# Side-chain swaps in a minibinder against a HicA family toxin

The target is a bacterial HicA family toxin from a type II toxin-antitoxin system.

Target sequence: MPKLPVISGQEAARVLERAGFDRLNRKQRGKGSHLLLVRHDPTKLITIPDHRELAPGTLRAIIRQADLSVDRFVELLRG

Starting binder sequence: SNPLREMLADFLRKLLKEQGGKMSAKIRKDVEELYEEVLKLDDPEELLEKLNKLINIAKGDSELLDIIDEFWGEFIDKFDEEDKKEAAAAKAQ

This is the structural model for those sequences.
Amino acid sequence: MPKLPVISGQEAARVLERAGFDRLNRKQRGKGSHLLLVRHDPTKLITIPDHRELAPGTLRAIIRQADLSVDRFVELLRG
Amino acid sequence: SNPLREMLADFLRKLLKEQGGKMSAKIRKDVEELYEEVLKLDDPEELLEKLNKLINIAKGDSELLDIIDEFWGEFIDKFDEEDKKEAAAAKAQ
């Protein structure tokens, strides 16, 4: 079983940017701040909680939404 | 009970009630079908994937997308919270 890193929402957002997602600056209403990432080919929107530590299942879901393997995600995190 | 399913189902019901008259007929029908799909799901990752489907259904309707974006933030916060509770419970055993 590949090991998931323990990272923040900001770190995950940086990895998604390296993977080709763009940071989306839409106005948000509601509680807490969130990081919006979009890719257009195909259209995929990912919302990441801006927390200092993401739960493992949340990170796994983000990686899968991004169409990445855990190994590829970790490569981009380290690189 | 499944709080994530309840949260998403409630959102879709309110969306149809409050925004249904402004939606195109195709968007409204697709959201109604999505609502029925959500009622049958229990897996948190499948529920989250339905939000991506909703974004694609609402593509081209900026007001609808804004409403969905706000909800998604609340949903992913709840998703993260529920996962932390499960991790904490497993550790305590």

Every structure here is modelled, and every effect on binding comes from a computed interface score rather than an experiment.

## Step 1: L65A

Problem: Binder Leu65, on helix 4, only grazes target Arg26. What happens when it is trimmed to alanine?

Solution: Predicted affinity holds about steady, and the starting design is kept. Ala65 makes no lasting contact with the target, which suggests that the leucine contributes little.

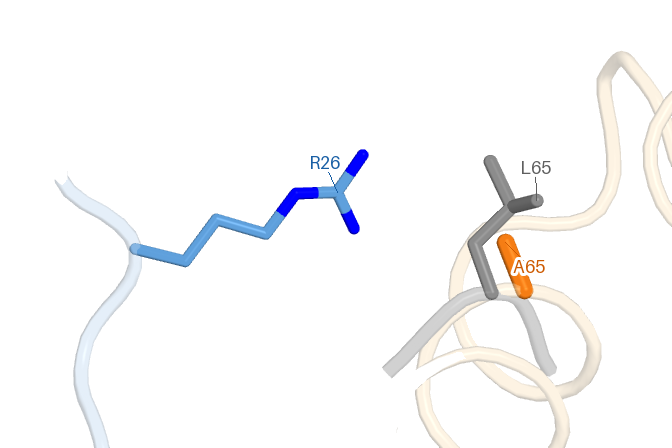
L65A beside target Arg26, with the old side chain in gray, the new one in orange and the target in blue. The close-ups each come from a single predicted structure, whose polar contacts are dashed; only those that persist from model to model count as bonds in the text.

## Step 2: D80K

Problem: Binder Asp80, on helix 4, rests against target Pro49, His51 and Thr58, and hydrogen-bonds to His51, Thr58 and the Ala55 backbone. How does lysine fare here?

Solution: The variant is expected to be a far weaker binder and is set aside. It has no reliable modelled pose. Lysine reverses the charge and cannot accept hydrogen bonds, so it probably disrupts this polar network.

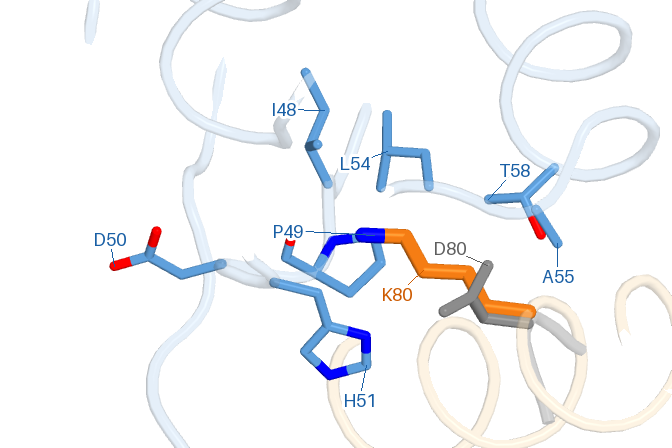
D80K overlaid on the earlier design's pose, near target Pro49, His51, Ala55 and Thr58.

## Step 3: F79H

Problem: Binder Phe79, on helix 4, lies against target Thr58 and Ala61. What does a smaller, polar ring do?

Solution: The two designs are about level by the score, so Phe79 stays. His79 touches and hydrogen-bonds to target Thr58 but leaves Ala61, while several helix 3 contacts rearrange. The new polar contacts may offset the lost packing.

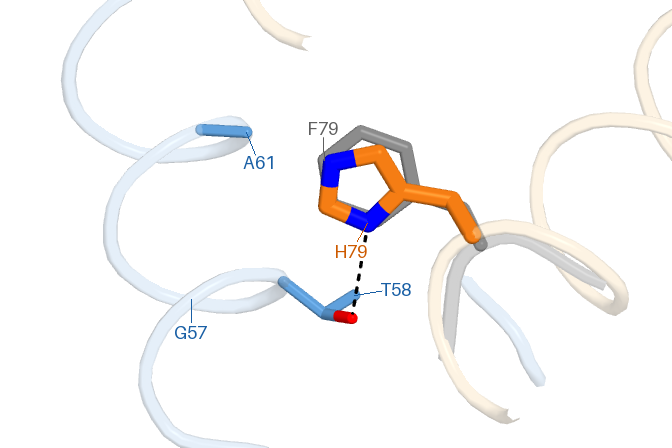
F79H with target Gly57, Thr58 and Ala61.

## Step 4: L48N

Problem: On helix 3, binder Leu48 leans on target Gln65. How does asparagine compare?

Solution: The swap is predicted to leave binding much as it is, and is not kept. Asn48 hydrogen-bonds to target Gln65, while binder Gly73 and Asp77 lose their contacts with target His34. The glutamine seems to accept either a polar or a nonpolar neighbor.

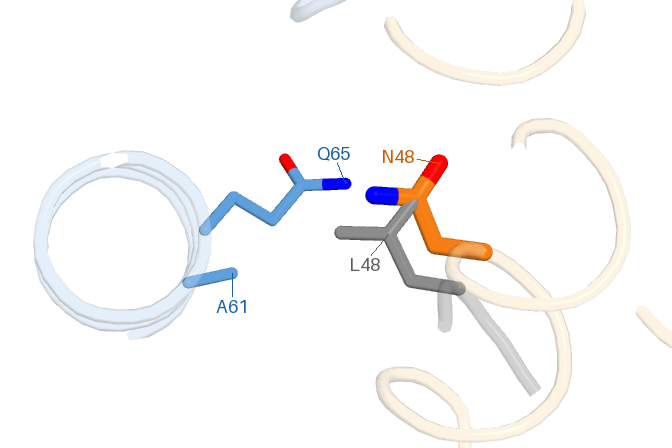
L48N with target Ala61 and Gln65.

## Step 5: G73A

Problem: Binder Gly73, on helix 4, hydrogen-bonds through its backbone to target His34. What follows from adding a methyl group?

Solution: Predicted affinity hardly moves, and glycine remains. Ala73 preserves the backbone bond and also touches the target histidine. There appears to be room for a methyl group, but little reward for it.

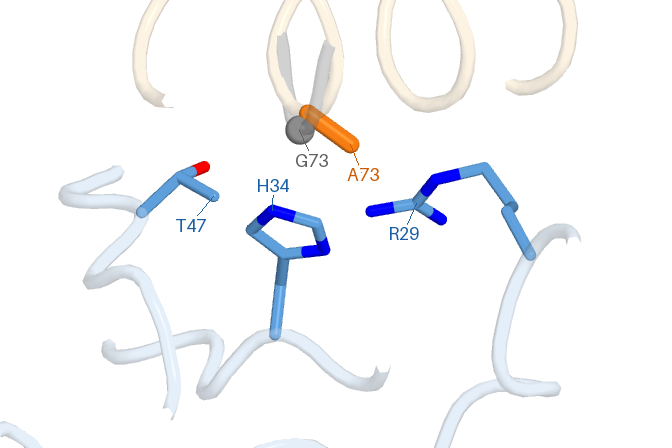
G73A with target Arg29, His34 and Thr47.

## Step 6: D83I

Problem: Binder Asp83, on helix 4, contacts target Ala55 and Gly57 and hydrogen-bonds to the Gly57 backbone. What is the effect of isoleucine?

Solution: This swap is predicted to weaken binding and is dropped. The variant's placement on the target is uncertain. Target Gly57 lies near the start of a helix, where backbone NH groups are typically exposed, and isoleucine probably leaves one without an acceptor.

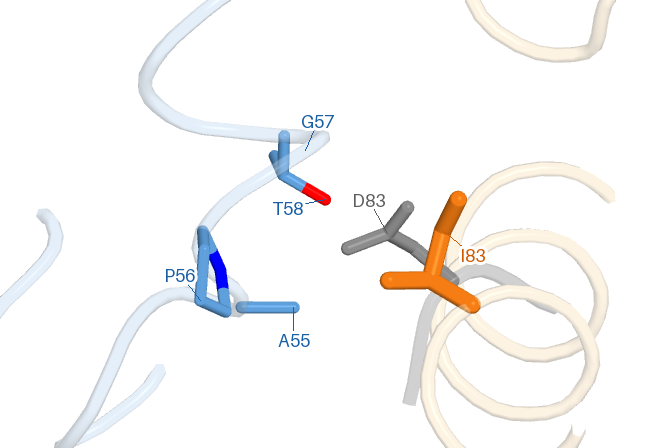
D83I with target Ala55, Pro56, Gly57 and Thr58.

## Step 7: N52L

Problem: Binder Asn52, on helix 3, hydrogen-bonds to the backbone of Leu45 in a target strand. How does leucine, similar in size but nonpolar, perform?

Solution: It is inferior by the score, so Asn52 stays. No dependable pose emerges. A likely cause is that leucine faces polar groups on the target without being able to bond to them.

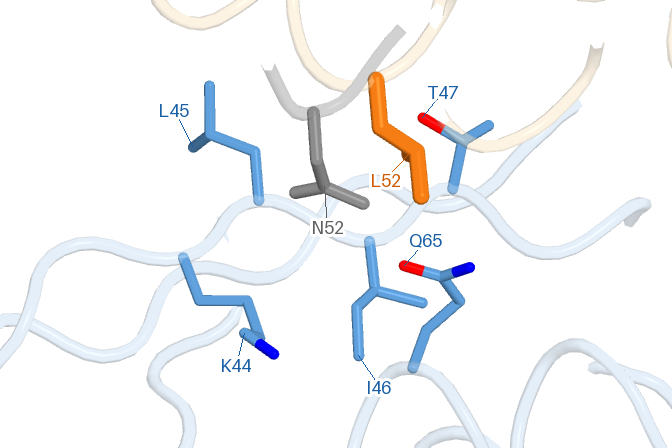
N52L with target Lys44 through Thr47 and Gln65.

## Step 8: L65D

Problem: Binder Leu65 makes only glancing contact with target Arg26. What does a negative charge do beside that arginine?

Solution: The variant is expected to bind about as well, and leucine is retained. Asp65 finds no steady partner, so nearby opposite charges do not guarantee a salt bridge. The binder also loses its contact with target Arg29 and its hydrogen bonds to His34, apparently at little cost.

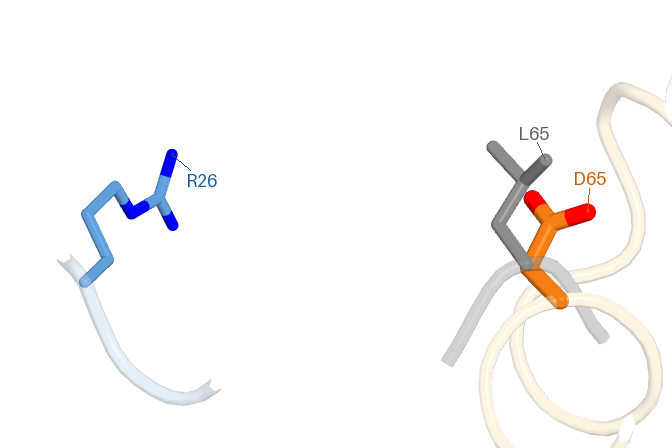
L65D with target Arg26.

## Step 9: D80I

Problem: Binder Asp80 both packs against the target and hydrogen-bonds to its His51, Thr58 and Ala55 backbone. What happens with a branched hydrocarbon instead?

Solution: Predicted affinity falls steeply, and the swap is discarded. The complex cannot be modelled with confidence. Since neutral isoleucine suffers as lysine does, the loss of the carboxylate is a likelier explanation than charge reversal alone.

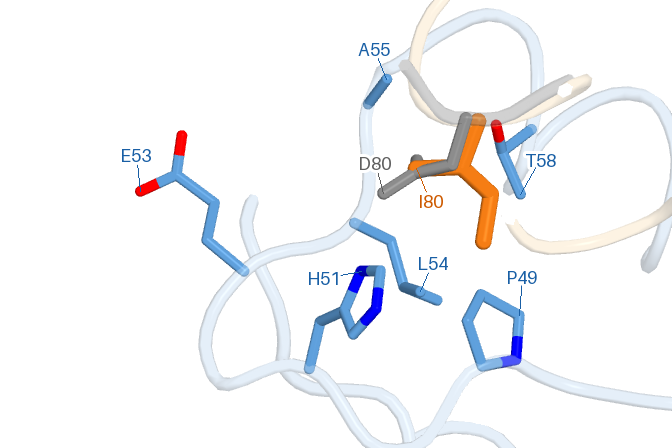
D80I overlaid on the earlier design's pose, near target Pro49, His51, Ala55 and Thr58.

## Step 10: D80E

Problem: Binder Asp80 reaches target His51, Thr58 and Ala55 with a short side chain. What does an extra methylene group change?

Solution: The swap is predicted to strengthen binding, giving a new best design so far. Glu80 hydrogen-bonds to target His51 and the Ala55 backbone and rests against Ala55 and Thr58.

Binder Asp83 gains bonds to target Thr58, and binder Asn56 to the target Thr43 backbone, while binder Lys84 loses its bond to the target Glu53 backbone. The longer reach plausibly keeps the carboxylate engaged while letting other residues settle.

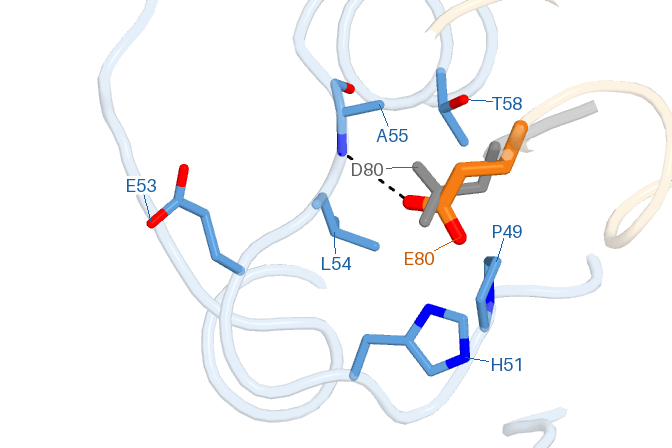
D80E with target Pro49, His51, Ala55 and Thr58.

## Step 11: N56V/F79G

Problem: In the design carrying Glu80, binder Asn56 on helix 3 bonds to the target Thr43 backbone, and binder Phe79 touches target Thr58 and Ala61. How do valine and glycine fare together?

Solution: The pair is far inferior by the score and is not kept. Its pose is unresolved. Valine cannot make the side-chain hydrogen bond, and glycine removes a ring and may loosen helix 4, but either swap or both could be responsible.

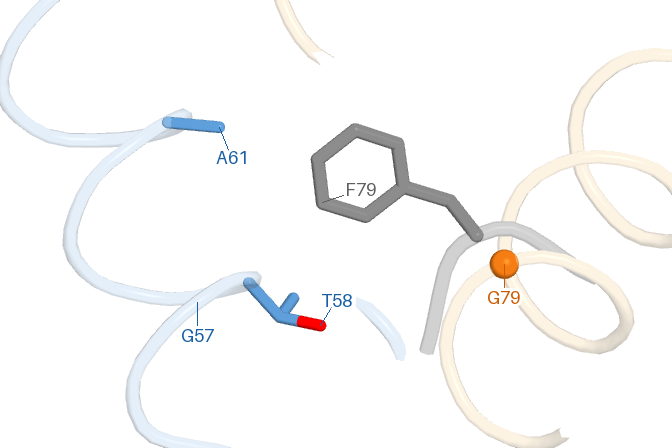
F79G with target Gly57, Thr58 and Ala61.

## Step 12: N56Q/E80Q

Problem: Binder Asn56 bonds to the target Thr43 backbone, and binder Glu80 to target His51 and the Ala55 backbone. What if both become glutamine?

Solution: A much weaker binder is expected, so neither swap is carried forward. There is no trustworthy pose to inspect. Losing the charge at position 80 would fit the lysine and isoleucine results, although the longer amide at position 56 may also contribute.

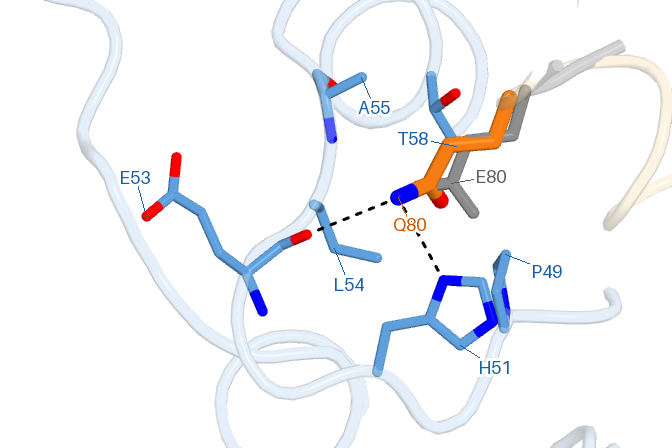
E80Q with target His51, Ala55 and Thr58.

## Step 13: D83E

Problem: Binder Asp83 now touches target Ala55 and Gly57 and bonds to the Gly57 and Thr58 backbones and the Thr58 side chain. How does glutamate compare?

Solution: Predicted affinity rises, and Glu83 joins Glu80 in the best design so far. Glu83 keeps the bond to target Gly57 and forms a salt bridge with target Arg60, probably thanks to its added length.

The binder also shifts: its Glu45 moves from target Ala61 to Gly57, its Leu48 from target Gln65 to Ala61, and its Asn52 from the target Leu45 backbone to Gln65. This reseating may supply part of the gain.

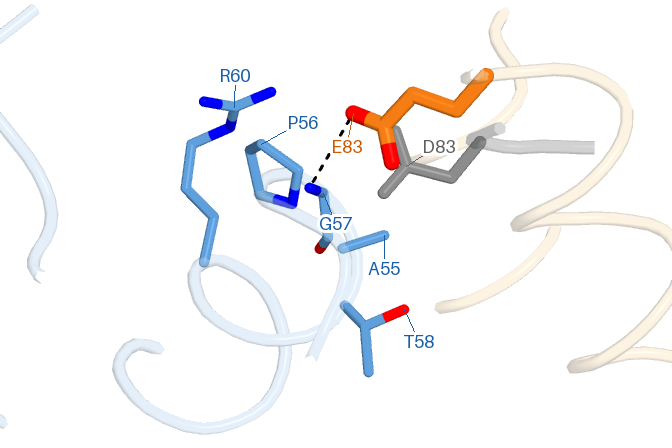
D83E with target Ala55, Gly57, Thr58 and Arg60.

## Step 14: E49D

Problem: Binder Glu49, on helix 3, forms a salt bridge with target Arg64. What comes of shortening this acid?

Solution: The variant is expected to be a stronger binder and becomes the best design so far. Asp49 makes the same salt bridge, so the contacts do not explain the gain. Possibly the shorter side chain gives up less freedom on pairing.

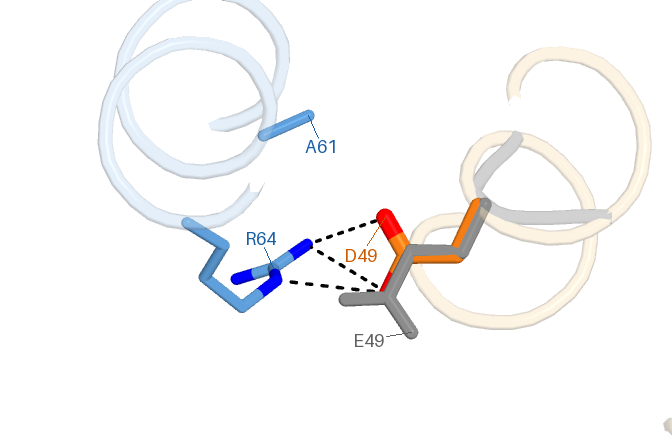
E49D with target Ala61 and Arg64.

## Step 15: E45S/G73L

Problem: Binder Glu45, on helix 3, touches target Gly57 and Arg60 and forms salt bridges with Arg60 and Arg64. Binder Gly73 now just brushes target His34. What do serine and leucine do in their places?

Solution: Together they are predicted to weaken binding, and both are dropped. Ser45 offers only a hydrogen bond to target Arg64, while Leu73 lies against target Gly32 and His34. Among other changes, binder Ile76 leaves target Pro49. The lost salt bridges are a plausible cause, but their effect cannot be separated from that of leucine's bulk.

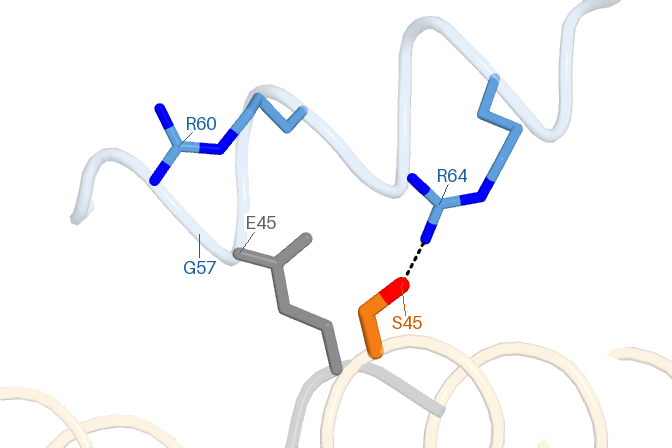
E45S with target Gly57, Arg60 and Arg64.

## Step 16: G73D

Problem: Binder Gly73 has only slight contact with target His34. What does aspartate bring?

Solution: Predicted affinity is essentially unchanged, and the best design so far stands. Asp73 touches target Gly32 and hydrogen-bonds to His34. Binder Asp69 meanwhile gives up its own bond to that histidine and pairs with target Arg26, so one acid may simply be replacing another.

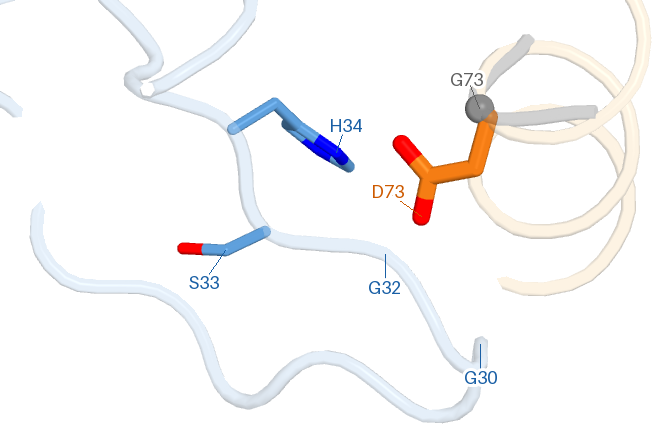
G73D with target Gly32, Ser33 and His34.

## Step 17: D69L/G73D

Problem: Binder Asp69, on helix 4, touches and hydrogen-bonds to target His34, which binder Gly73 scarcely reaches. What results from leucine at 69 with aspartate at 73?

Solution: The combination is superior by the score, and both swaps enter the best design so far. Leu69 sits against target Leu36, while Asp73 contacts target Gly32 and His34 and bonds to the histidine.

Because G73D alone changes little, the gain appears to depend on Leu69, probably through its hydrophobic contact with the target strand. Whether it needs Asp73 to take over the histidine is unknown, since D69L is not tried alone.

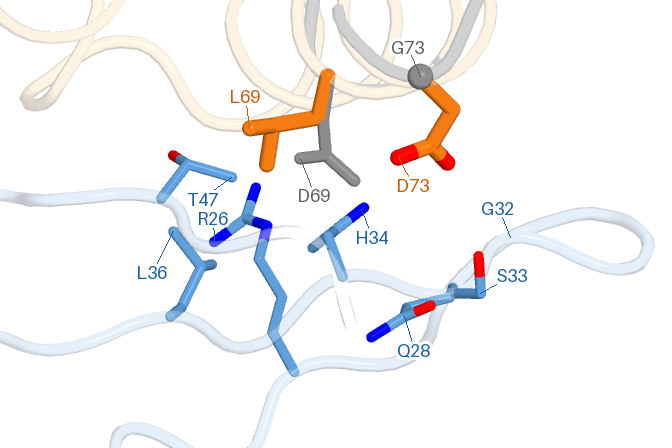
D69L/G73D with target Arg26, Gly32, His34 and Leu36.

## Step 18: S62Q

Problem: Binder Ser62, on helix 4, hydrogen-bonds to target Arg26 through both backbone and side chain. How does the longer glutamine fare?

Solution: The swap is predicted to make little difference to binding, so serine stays. Gln62 makes both kinds of bond, suggesting that either polar side chain serves.

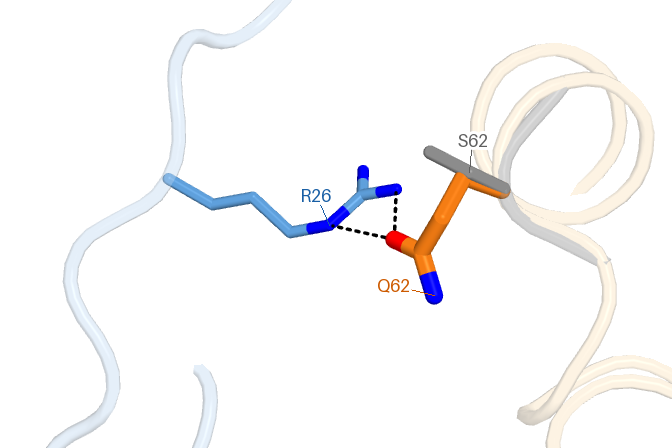
S62Q with target Arg26.

## The design carrying E49D/D69L/G73D/D80E/D83E

The best design overall is the one from step 17, which is expected to be a far stronger binder than the start and has a confidently modelled interface.

Final binder sequence: SNPLREMLADFLRKLLKEQGGKMSAKIRKDVEELYEEVLKLDDPEELLDKLNKLINIAKGDSELLDIILEFWDEFIDKFEEEEKKEAAAAKAQ

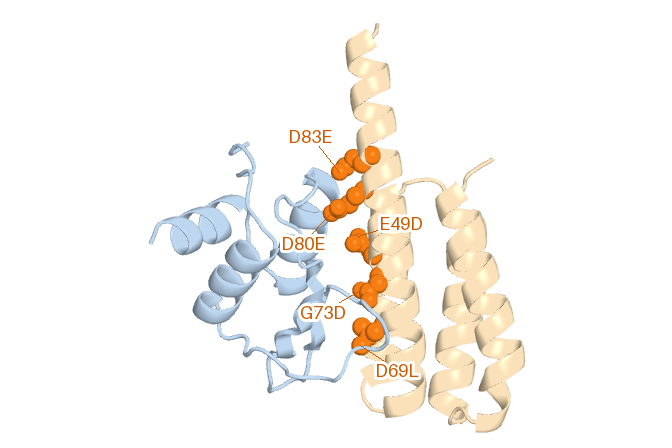
The whole final complex, with the target in pale blue, the binder in pale orange and side chains that differ from the start as orange spheres.

## What this target wants from a binder

The predictions favor well-placed acids on binder helices 3 and 4. Binder position 80 is the most sensitive to single swaps, and prefers glutamate for bonding to target His51, Thr58 and the Ala55 backbone. Binder Glu83 reaches the target Gly57 backbone and Arg60, binder Glu45 pairs with target Arg60 and Arg64, and binder Asp49 also engages that second arginine. The preferred length depends on the site: glutamate at 80 and 83, aspartate at 49.

Against the target strands, the models favor hydrophobic packing with polar groups alongside. Binder Leu69 meets target Leu36 while binder Asp73 bonds to target His34. Binder Ile55, Trp72 and Ile76 cover target Leu45, Thr47 and Pro49, although no swap tests them. Binder positions 48, 62 and 65 tolerate the alternatives tried, and 79 accepts histidine.

In the binder, the predictions argue against lysine or isoleucine at 80, isoleucine at 83 and leucine at 52. They also disfavor N56V/F79G, N56Q/E80Q and E45S/G73L as pairs, without showing which member of each does the harm.